Substitutions in a minibinder against an Eggerthellaceae C40 family peptidase

Target, a C40 family peptidase from Eggerthellaceae: MPPSGSVVDFARSQIGVPYEWGGSTPNVGLDCSGLTSWCWQQATGIWIGRTDGAQYSSARWRGPLSEAQPGDVLWTSGHVGICTSAGGGSYIHAPQPGQTVCESSWPQFVCALRW

Starting minibinder: QSEIIKFLEKMLEKIKSELDKGNVEEAEKLFKEFMKEVAEILKNGKVDEEERQQVLKIFYQAQDVMDSYYDAN

Predicted starting complex, target first:
């Protein structure tokens, strides 16, 4: 795998990693914003913030889900994920305690964030 | 059901109370217990879809409460 992969590529590499609150260690344990921040740091070198609130505040662009592109951070208060399809219909996230990083299509996000 | 939601909301209020007092270690202990309860409730399929979404909403609120405390410091 090339080390310069996309944000989505890095998110896919973490599927199966356990959810851990406060987790920011790839392949070991991640929470929702630990996953998104790691993916963006690896793919782009941009530090987007450690928490969902910090990511919202620091985003250079915030837009409706209809404008979401793969790699954007999909956001709702308390949760984030990495968009995998245009329009925000699918994403990869670290969902909740007892689960692992996975792809999902449950409609829960309210906007897209980009840097 | 409604009893599950009341239970989780009560735990969240206890967490908020401990943070208001500055008792971070106790708040973290309570939050870890809260996460265990959430995982058990959602893992076993004890709730319907609407209640599942309500449980996740409360969990997201609790996560934000804990995260906001650390962001402030």
């Amino acid at each position: 795998m090339p080390p310069s992969g996309s944000v989505v590529d890095f998110a896919r590499s973490q599927i199966g990693v356990p959810y851990e609150w406060g987790g920011s260690t790839p392949n070991v344990g991640l929470d929702c914003s630990g996953l998104t921040s790691w993916c963006w740091q690896q793919a782009t070198g941009i530090w987007i913030g450690r928490t969902d609130g910090a990511q919202y505040s620091s985003a250079r662009w915030r837009g409706p889900l209809s404008e979401a592109q793969p790699g954007d951070v999909l956001w709702t208060s308390g949760h984030v994920g990495i968009c995998t399809s245009a329009g925000g219909g699918s994403y990869i996230h670290a969902p909740q305690p007892g689960q692992t990083v996975c792809e999902s299509s449950w409609p829960q996000f309210v906007c897209a964030l980009r840097w | 059901q409604s009893e599950i939601i009341k239970f989780l909301e009560k735990m969240l209020e206890k967490i908020k109370s401990e943070l208001d007092k500055g008792n971070v270690e106790e708040a973290e202990k309570l939050f870890k217990e809260f996460m265990k309860e959430v995982a058990e409730i959602l893992k076993n399929g004890k709730v319907d879809e609407e209640e599942r979404q309500q449980v996740l909403k409360i969990f997201y609120q609790a996560q934000d409460v804990m995260d906001s405390y650390y962001d402030a410091n």

All structures and changes in binding described here came from computation, and none was measured.

Design 1. Glu28Gln + Leu56Arg was made on the starting binder, the first template (the best design so far). Glu28 had only grazed target Trp21, while Leu56, in helix 3, had packed against target Gln96. The pair was predicted to worsen binding greatly and was dropped. Gln28 made no steady contact, but Arg56 kept the packing and added a hydrogen bond to Gln96. Binder Tyr60 traded its hydrogen bond to target Gln108 for bonds to His79 and the Pro95 backbone. These contacts did not explain so large a loss.

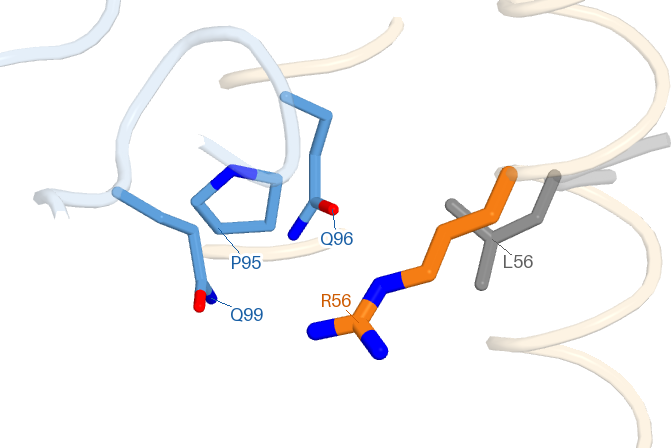
Leu56Arg near target Pro95, Gln96 and Gln99, with the old side chain in gray, the new one in orange and target residues in blue. Here and below, any dashes link polar atoms that lie close in one sampled model; some don't hold up in repeat predictions, and the text doesn't count them.

Design 2. Phe31Arg + Met35Tyr + Leu56Val changed two helix 2 residues that had rested on target Trp21, Met35 also reaching Pro97, along with the leucine against target Gln96. The model estimated that binding fell sharply, and the template stayed. No reliable pose emerged. A charged arginine and a rigid tyrosine may have fitted poorly against those nonpolar rings.

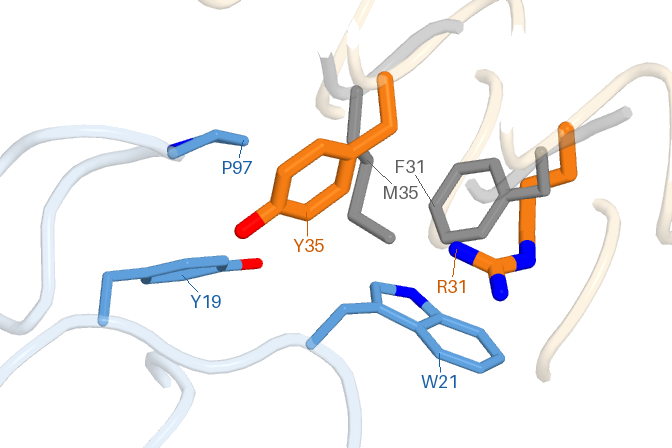
Met35Tyr and Phe31Arg with target Tyr19, Trp21 and Pro97.

Design 3. Gln53Arg + Gln63Asn altered helix 3, where Gln53 had brushed target Trp106 and Gln63 had hydrogen-bonded to target Tyr19 and the Gly78 backbone. With both in place, predicted binding was stronger, and this became the template. Binder Arg53 and Arg52 now packed on Trp106, plausibly because arginine lies well against an aromatic face. The shorter Asn63 kept the Gly78 bond and switched from Tyr19 to target Trp21, which lost its bond to binder Asp67. Either substitution could have supplied the gain.

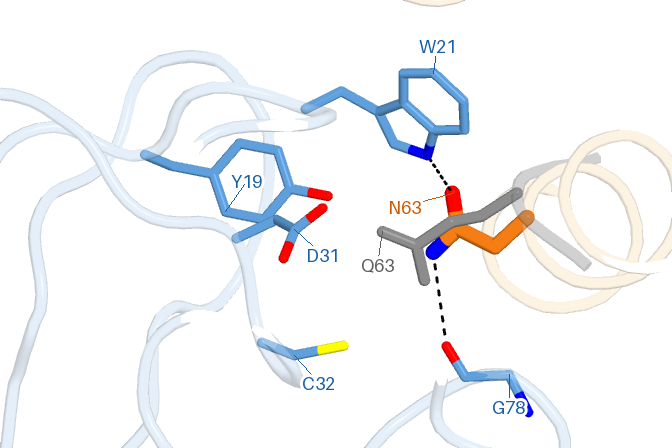
Gln63Asn with target Tyr19, Trp21 and Gly78.

Design 4. In Met35Ser + Arg53Ser + Leu56Phe + Asp71Ile, the old residues had touched target Trp21 and Pro97 (Met35), Trp106 (Arg53), and Gln96 and Trp106 (Leu56), while Asp71 had hydrogen-bonded to target Thr51. This sequence was predicted to bind much more loosely and was set aside. Phe56 kept both partners, but Ser35 no longer reached Trp21, Ser53 hardly met Trp106, and Ile71 could only pack on Thr51. Binder Glu49 and Arg52 also lost contacts with Trp106. Uncovering two tryptophans at once was probably costly.

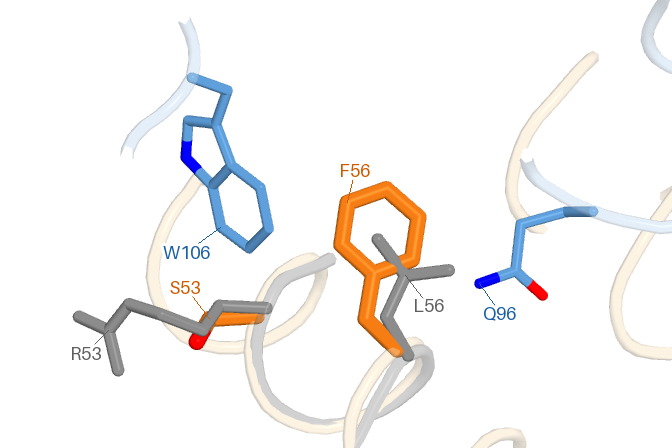
Leu56Phe and Arg53Ser with target Gln96 and Trp106.

Design 5. Next came Ala39Lys + Leu42Ile + Phe59Arg + Tyr70Gly. Ala39 had sat on target Pro97, Leu42 on Gln96, and Phe59 on both of those plus Tyr19, while Tyr70 had skimmed target Trp21. The modelled binder appeared to hold far less tightly and was rejected. Its placement was uncertain, but putting two positive charges into the snug packing around Pro97 was a likely problem.

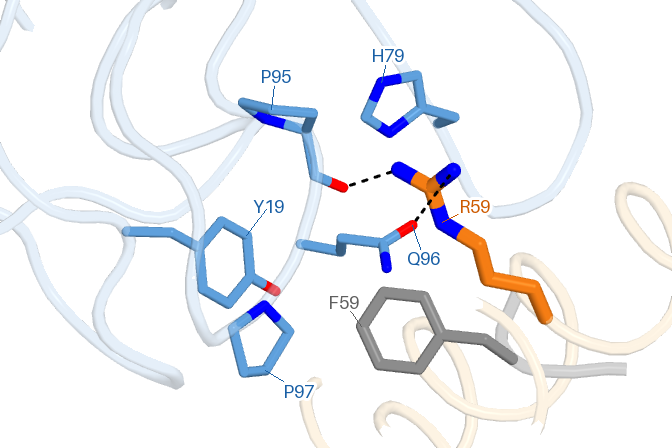
Phe59Arg with target Tyr19, Gln96 and Pro97.

Design 6. Glu49Ile + Tyr60His + Asp64His replaced three hydrogen-bonding residues. Glu49 had bonded to target Trp106, and Tyr60 to target Gln108 while lying across Thr76, Gly78 and His79. Asp64 had bonded to target Ser77 and the Gly78 backbone, close to the like-charged Asp52. The prediction was a worse binder, so the template stood. Ile49 merely packed on Trp106, His60 reached only Gly78 and His79, and His64 kept just the Ser77 bond. Binder Asn63 also lost its bond to target Trp21. These losses apparently outweighed any relief from removing the acid at 64.

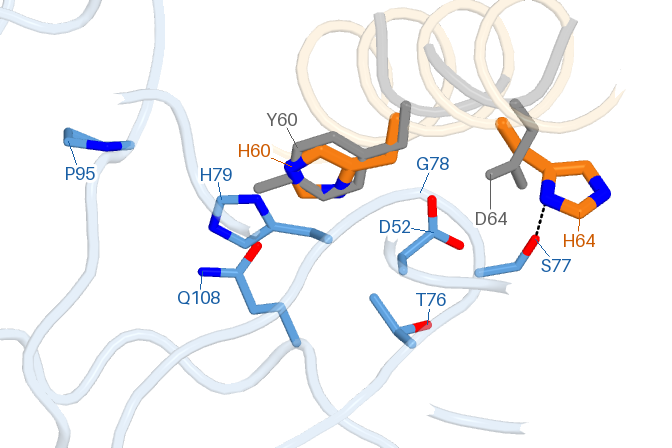
Tyr60His and Asp64His with target Asp52, Ser77, Gly78, His79 and Gln108.

Design 7. Consider Arg52Asn + Asp71Leu, where Arg52 had packed on target Trp106 and Asp71 had hydrogen-bonded to target Thr51. The pair was expected to worsen binding and was not kept. Asn52 made no steady contact, binder Glu49 lost its bond to Trp106, and Leu71 only packed on Thr51. As with isoleucine earlier, a hydrocarbon side chain at 71 could not accept a hydrogen bond, which may have contributed.

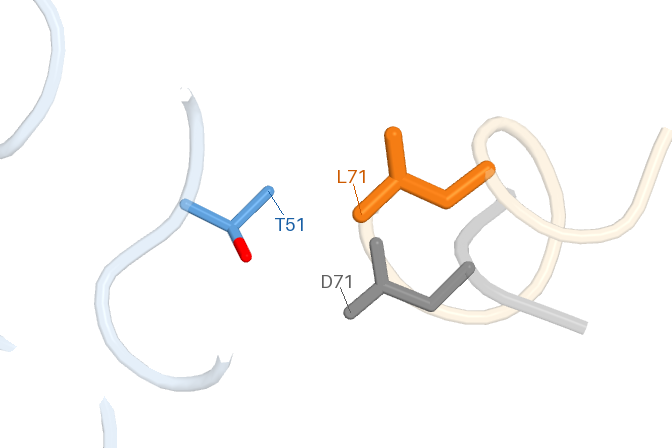
Asp71Leu with target Thr51.

Design 8. Lys43Arg + Glu49Asp + Arg53Lys preserved every charge. Lys43 had been just within reach of target Gly98, and Glu49 and Arg53 had both engaged target Trp106. The model estimated diminished binding, leaving the template unchanged. Arg43 stayed marginal and Lys53 still packed on Trp106, but the shorter Asp49 lost contact, as did binder Arg52. Length and shape seemed to matter here beyond charge alone.

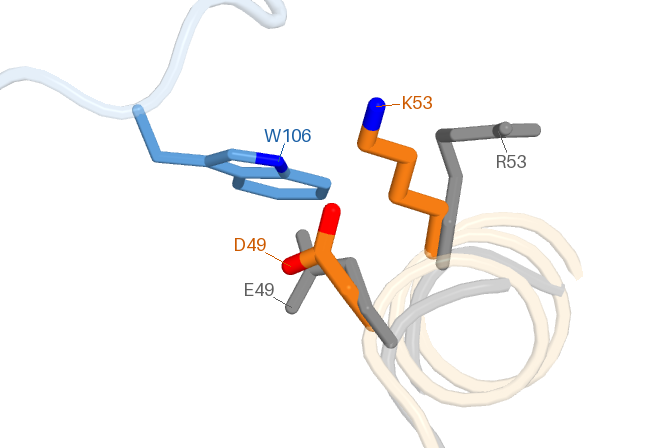
Arg53Lys and Glu49Asp with target Trp106.

Design 9. Phe31Leu + Glu49Arg + Asn63Pro removed the ring resting on target Trp21, the acid bonded to target Trp106, and the amide bridging target Trp21 and Gly78. With these in place, computed binding was far weaker, and the design was discarded. No dependable pose was found. Proline could make neither of the asparagine's bonds and may have kinked helix 3, although the other substitutions could also have hurt.

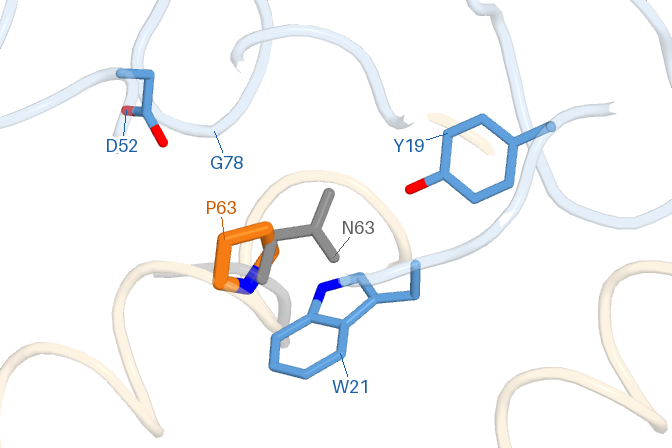
Asn63Pro laid onto the template's pose, with target Tyr19, Trp21, Asp52 and Gly78.

Design 10. Gly45Pro + Leu56Val + Asp64Ala + Asp67Lys changed a loop glycine with no steady contact, the leucine on target Gln96 and Trp106, and two aspartates near target Asp52. Asp64 had bonded to target Ser77 and Gly78, and Asp67 had packed on target Thr51. This sequence was predicted to bind more tightly and became the template. Lys67 formed a salt bridge with target Asp31 and packed on Trp21 and Thr51, though it lay near the positive Arg50. Ala64 gave up its hydrogen bonds, Val56 kept both partners, and Pro45 stayed clear. Binder Lys57 took up packing on Trp106 as Glu49 and Arg52 lost contacts there, and Tyr60 gained a bond to target His79. Better charge matching with an acidic patch was the likeliest reason, though no substitution was tested alone.

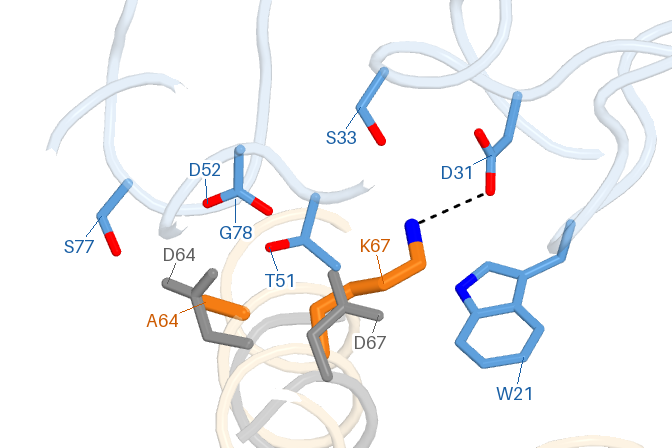
Asp67Lys and Asp64Ala with target Trp21, Asp31, Thr51, Asp52 and Ser77.

Design 11. Gln1His + Arg53Gln + Asn63Gln + Ala64Gly restored two starting glutamines. Gln1 had made no steady contact, Arg53 had packed on target Trp106, Asn63 had bonded to target Trp21 and Gly78, and Ala64 had grazed target Ser77 and Gly78. The modelled binder appeared to bind less tightly and was dropped. Gln53 still packed on Trp106, while Gln63 bonded to target Tyr19 and Gly78 and only packed on Trp21. Binder Tyr60 lost its bond to target Gln108 but gained one to the Pro95 backbone. The longer residue at 63 may have shifted the fit, and glycine may have loosened the helix.

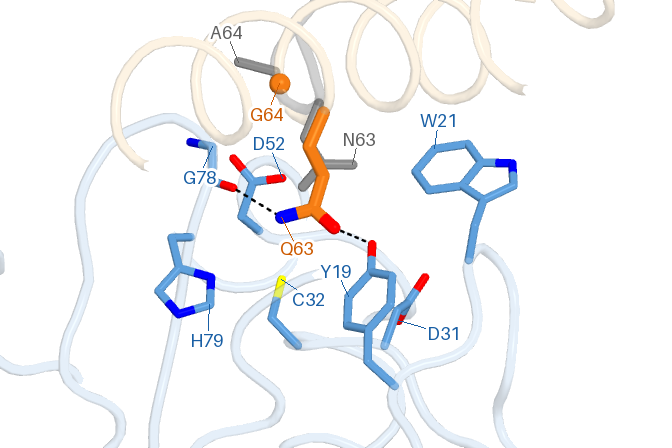
Asn63Gln and Ala64Gly with target Tyr19, Trp21 and Gly78.

Design 12. Arg53Gln + Asn63Gln + Met66Ile combined the same two reversions with replacement of a methionine lying on target Trp21. The forecast was a much worse binder, and the template stayed. The glutamines behaved as before and Ile66 still touched Trp21, while binder Val56 lost its packing on target Gln96, and Tyr60 on Gln108. Branched isoleucine may have fitted the ring less well than flexible methionine, but the contacts did not account for the size of the drop.

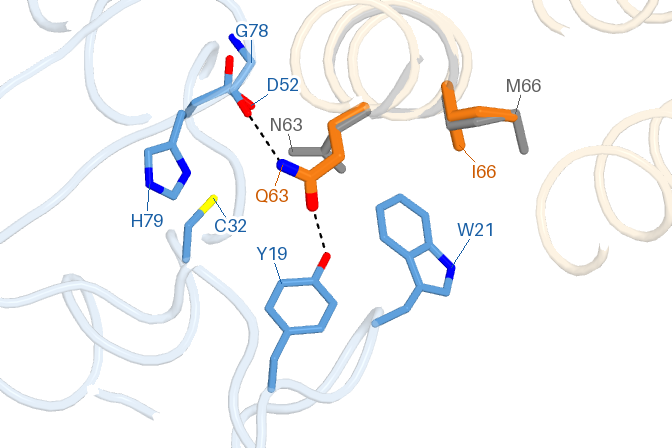
Asn63Gln and Met66Ile with target Tyr19, Trp21 and Gly78.

Design 13. Take Val24Tyr + Val55Ala + Lys67Gly. Neither valine had steadily touched the target, whereas Lys67 had paired with target Asp31 and packed on Trp21 and Thr51. The set was predicted to worsen binding severely and was not retained. Positions 24 and 55 remained out of contact, Gly67 only skimmed Thr51, and binder Met66 came off Trp21. Losing the lysine's salt bridge and packing was the probable cause, although the valine substitutions might have disturbed the fold.

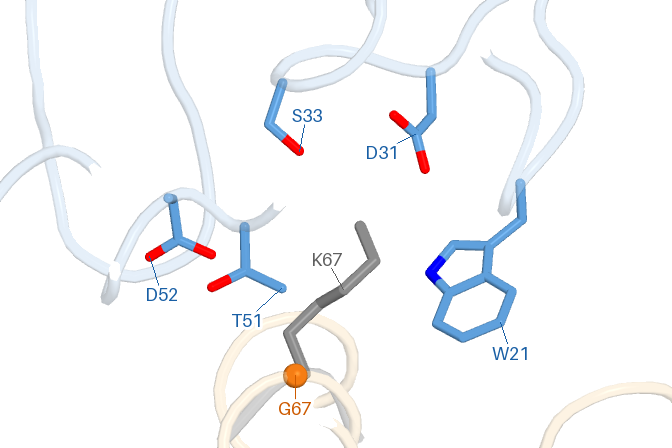
Lys67Gly with target Trp21, Asp31 and Thr51.

Design 14. In Ala39Val + Gln61Ala + Tyr69Trp, only Ala39 had a steady partner, target Pro97. The model estimated that the trio boosted binding, and it became the template. Val39 still packed on Pro97, positions 61 and 69 stayed off the target, and binder Val56 lost contact with target Gln96. Valine may have filled the space by the proline better, or helix-friendly Ala61 may have steadied the binder; the contacts alone did not settle it.

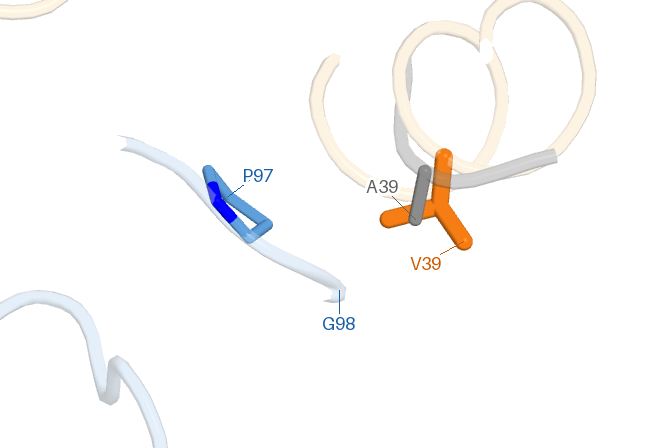
Ala39Val with target Pro97 and Gly98.

Design 15. Phe31Ala + Asn63Arg altered two partners of target Trp21: Phe31 had packed on it, and Asn63 had hydrogen-bonded to it and to the Gly78 backbone. With this pair, predicted binding was far weaker than for the template, which was kept. The complex could not be modelled with confidence. Alanine probably left the tryptophan poorly covered, and arginine may have been too long for the asparagine's place.

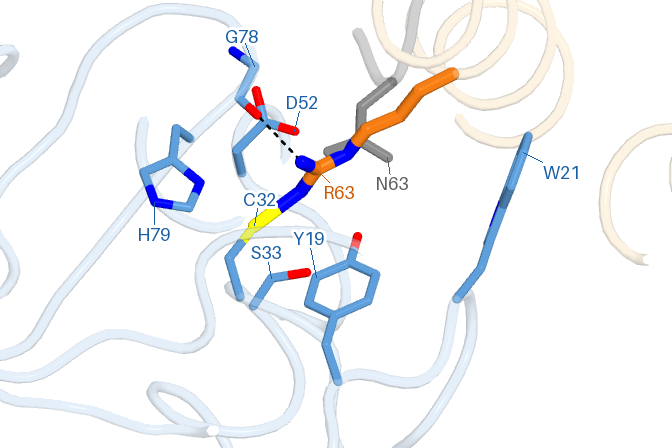
Asn63Arg with target Tyr19, Trp21, Asp52 and Gly78.

Design 16. Met35Val + Phe59Leu shrank two hydrophobic residues. Met35 had spanned target Trp21 and Pro97, and Phe59 had touched target Tyr19, Gln96 and Pro97. The sequence was predicted to bind far more loosely and was rejected. No trustworthy pose was obtained, suggesting that hydrophobicity without the original reach was not enough around Pro97.

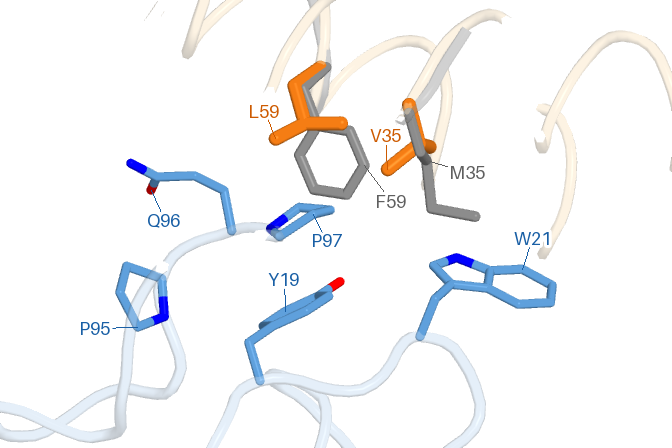
Phe59Leu and Met35Val laid onto the template's pose, with target Tyr19, Trp21, Gln96 and Pro97.

Design 17. Met35Gln + Arg53Tyr + Phe59Leu changed those same two residues, plus the arginine on target Trp106. In the model, the binder appeared to hold much less tightly, so the template stood. Tyr53 still packed on Trp106, but Gln35 touched only target Pro97 and Leu59 only target Gln96. Binder Asn63 and Tyr60 also lost their bonds to target Trp21 and His79, respectively. Thinner packing on the target's Tyr19, Trp21 and Pro97 rings was the likely cost.

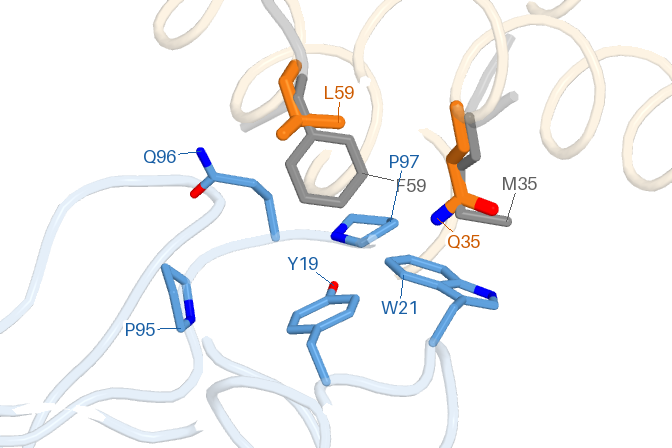
Phe59Leu and Met35Gln with target Tyr19, Trp21, Gln96 and Pro97.

Design 18. Phe59Asn + Asp71Leu replaced the ring against target Tyr19, Gln96 and Pro97 and the acid bonded to target Thr51. The computed result was a far worse binder, which was discarded. There was no credible pose. Asp71Leu had been part of a milder loss in design 7, on an earlier template, so suspicion fell mainly on the small, polar Asn59.

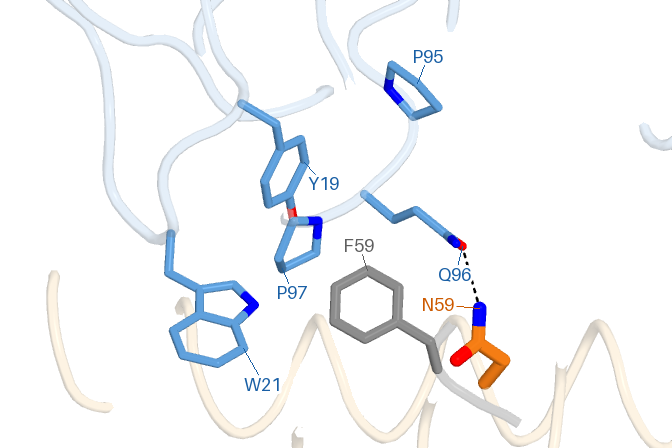
Phe59Asn with target Tyr19, Gln96 and Pro97.

Design 19. Consider Phe31Glu + Met35Lys + Phe59Tyr, at three positions that had together covered target Tyr19, Trp21, Gln96 and Pro97. The combination was expected to weaken binding greatly and was not adopted. The model could not settle on a pose. Two charges against Trp21 might have been enough to explain this, so the effect of the added hydroxyl at 59 remained unknown.

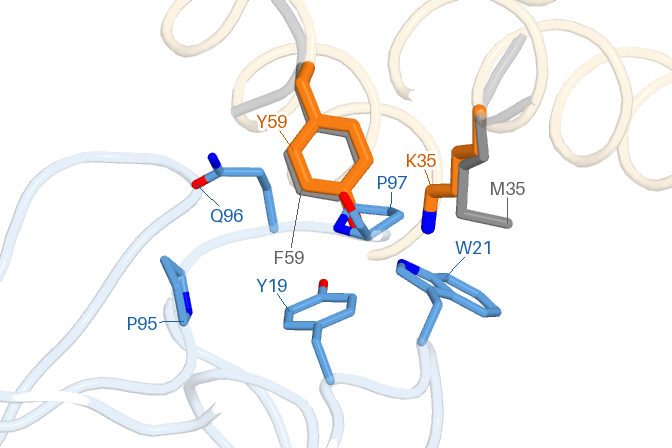
Phe59Tyr and Met35Lys laid onto the template's pose, with target Tyr19, Trp21, Gln96 and Pro97.

The best overall was design 14, which had a confidently modelled interface and was predicted to bind far better than the start. It carried Ala39Val + Gly45Pro + Gln53Arg + Leu56Val + Gln61Ala + Gln63Asn + Asp64Ala + Asp67Lys + Tyr69Trp.

Its sequence: QSEIIKFLEKMLEKIKSELDKGNVEEAEKLFKEFMKEVVEILKNPKVDEEERRQVVKIFYAANAVMKSWYDAN

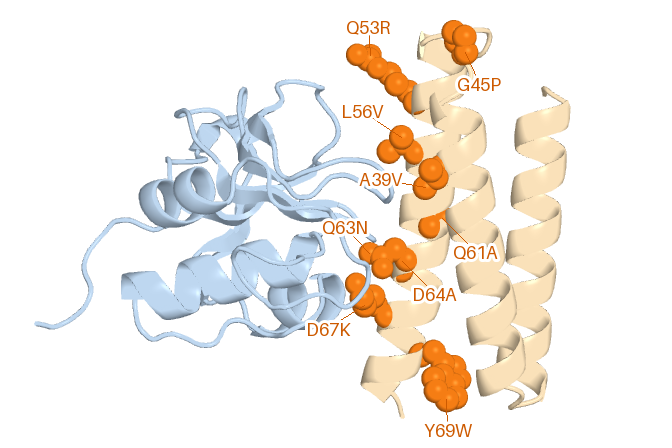
The whole final complex, with the target in pale blue, the binder in pale orange and side chains that differ from the start as orange spheres.

Since substitutions always came in groups, the preferences at single positions were inferences. Above all, the predictions favored large nonpolar side chains over the target's Tyr19, Trp21 and Pro97: binder Phe31, Met35 and Phe59. Every design that changed one of them fared far worse. Around them, binder Met66 and Tyr70 covered target Trp21, and Val39 and Leu42 packed on target Pro97 and Gln96.

Along helix 3, the predictions favored a short amide at 63 to bond with target Trp21 and the Gly78 backbone, and tyrosine at 60 to reach target His79 and Gln108. Near target Asp31 and Asp52 they preferred a small neutral residue at 64 and lysine at 67, with a hydrogen-bond acceptor such as aspartate at 71 for target Thr51. Target Trp106 was covered by binder Arg53, Val56 and Lys57.

The predictions argued against charged, polar or smaller residues at binder positions 31, 35 and 59, acids facing target Asp52, hydrocarbon side chains at 71, and proline or glycine in the contacting stretch of helix 3.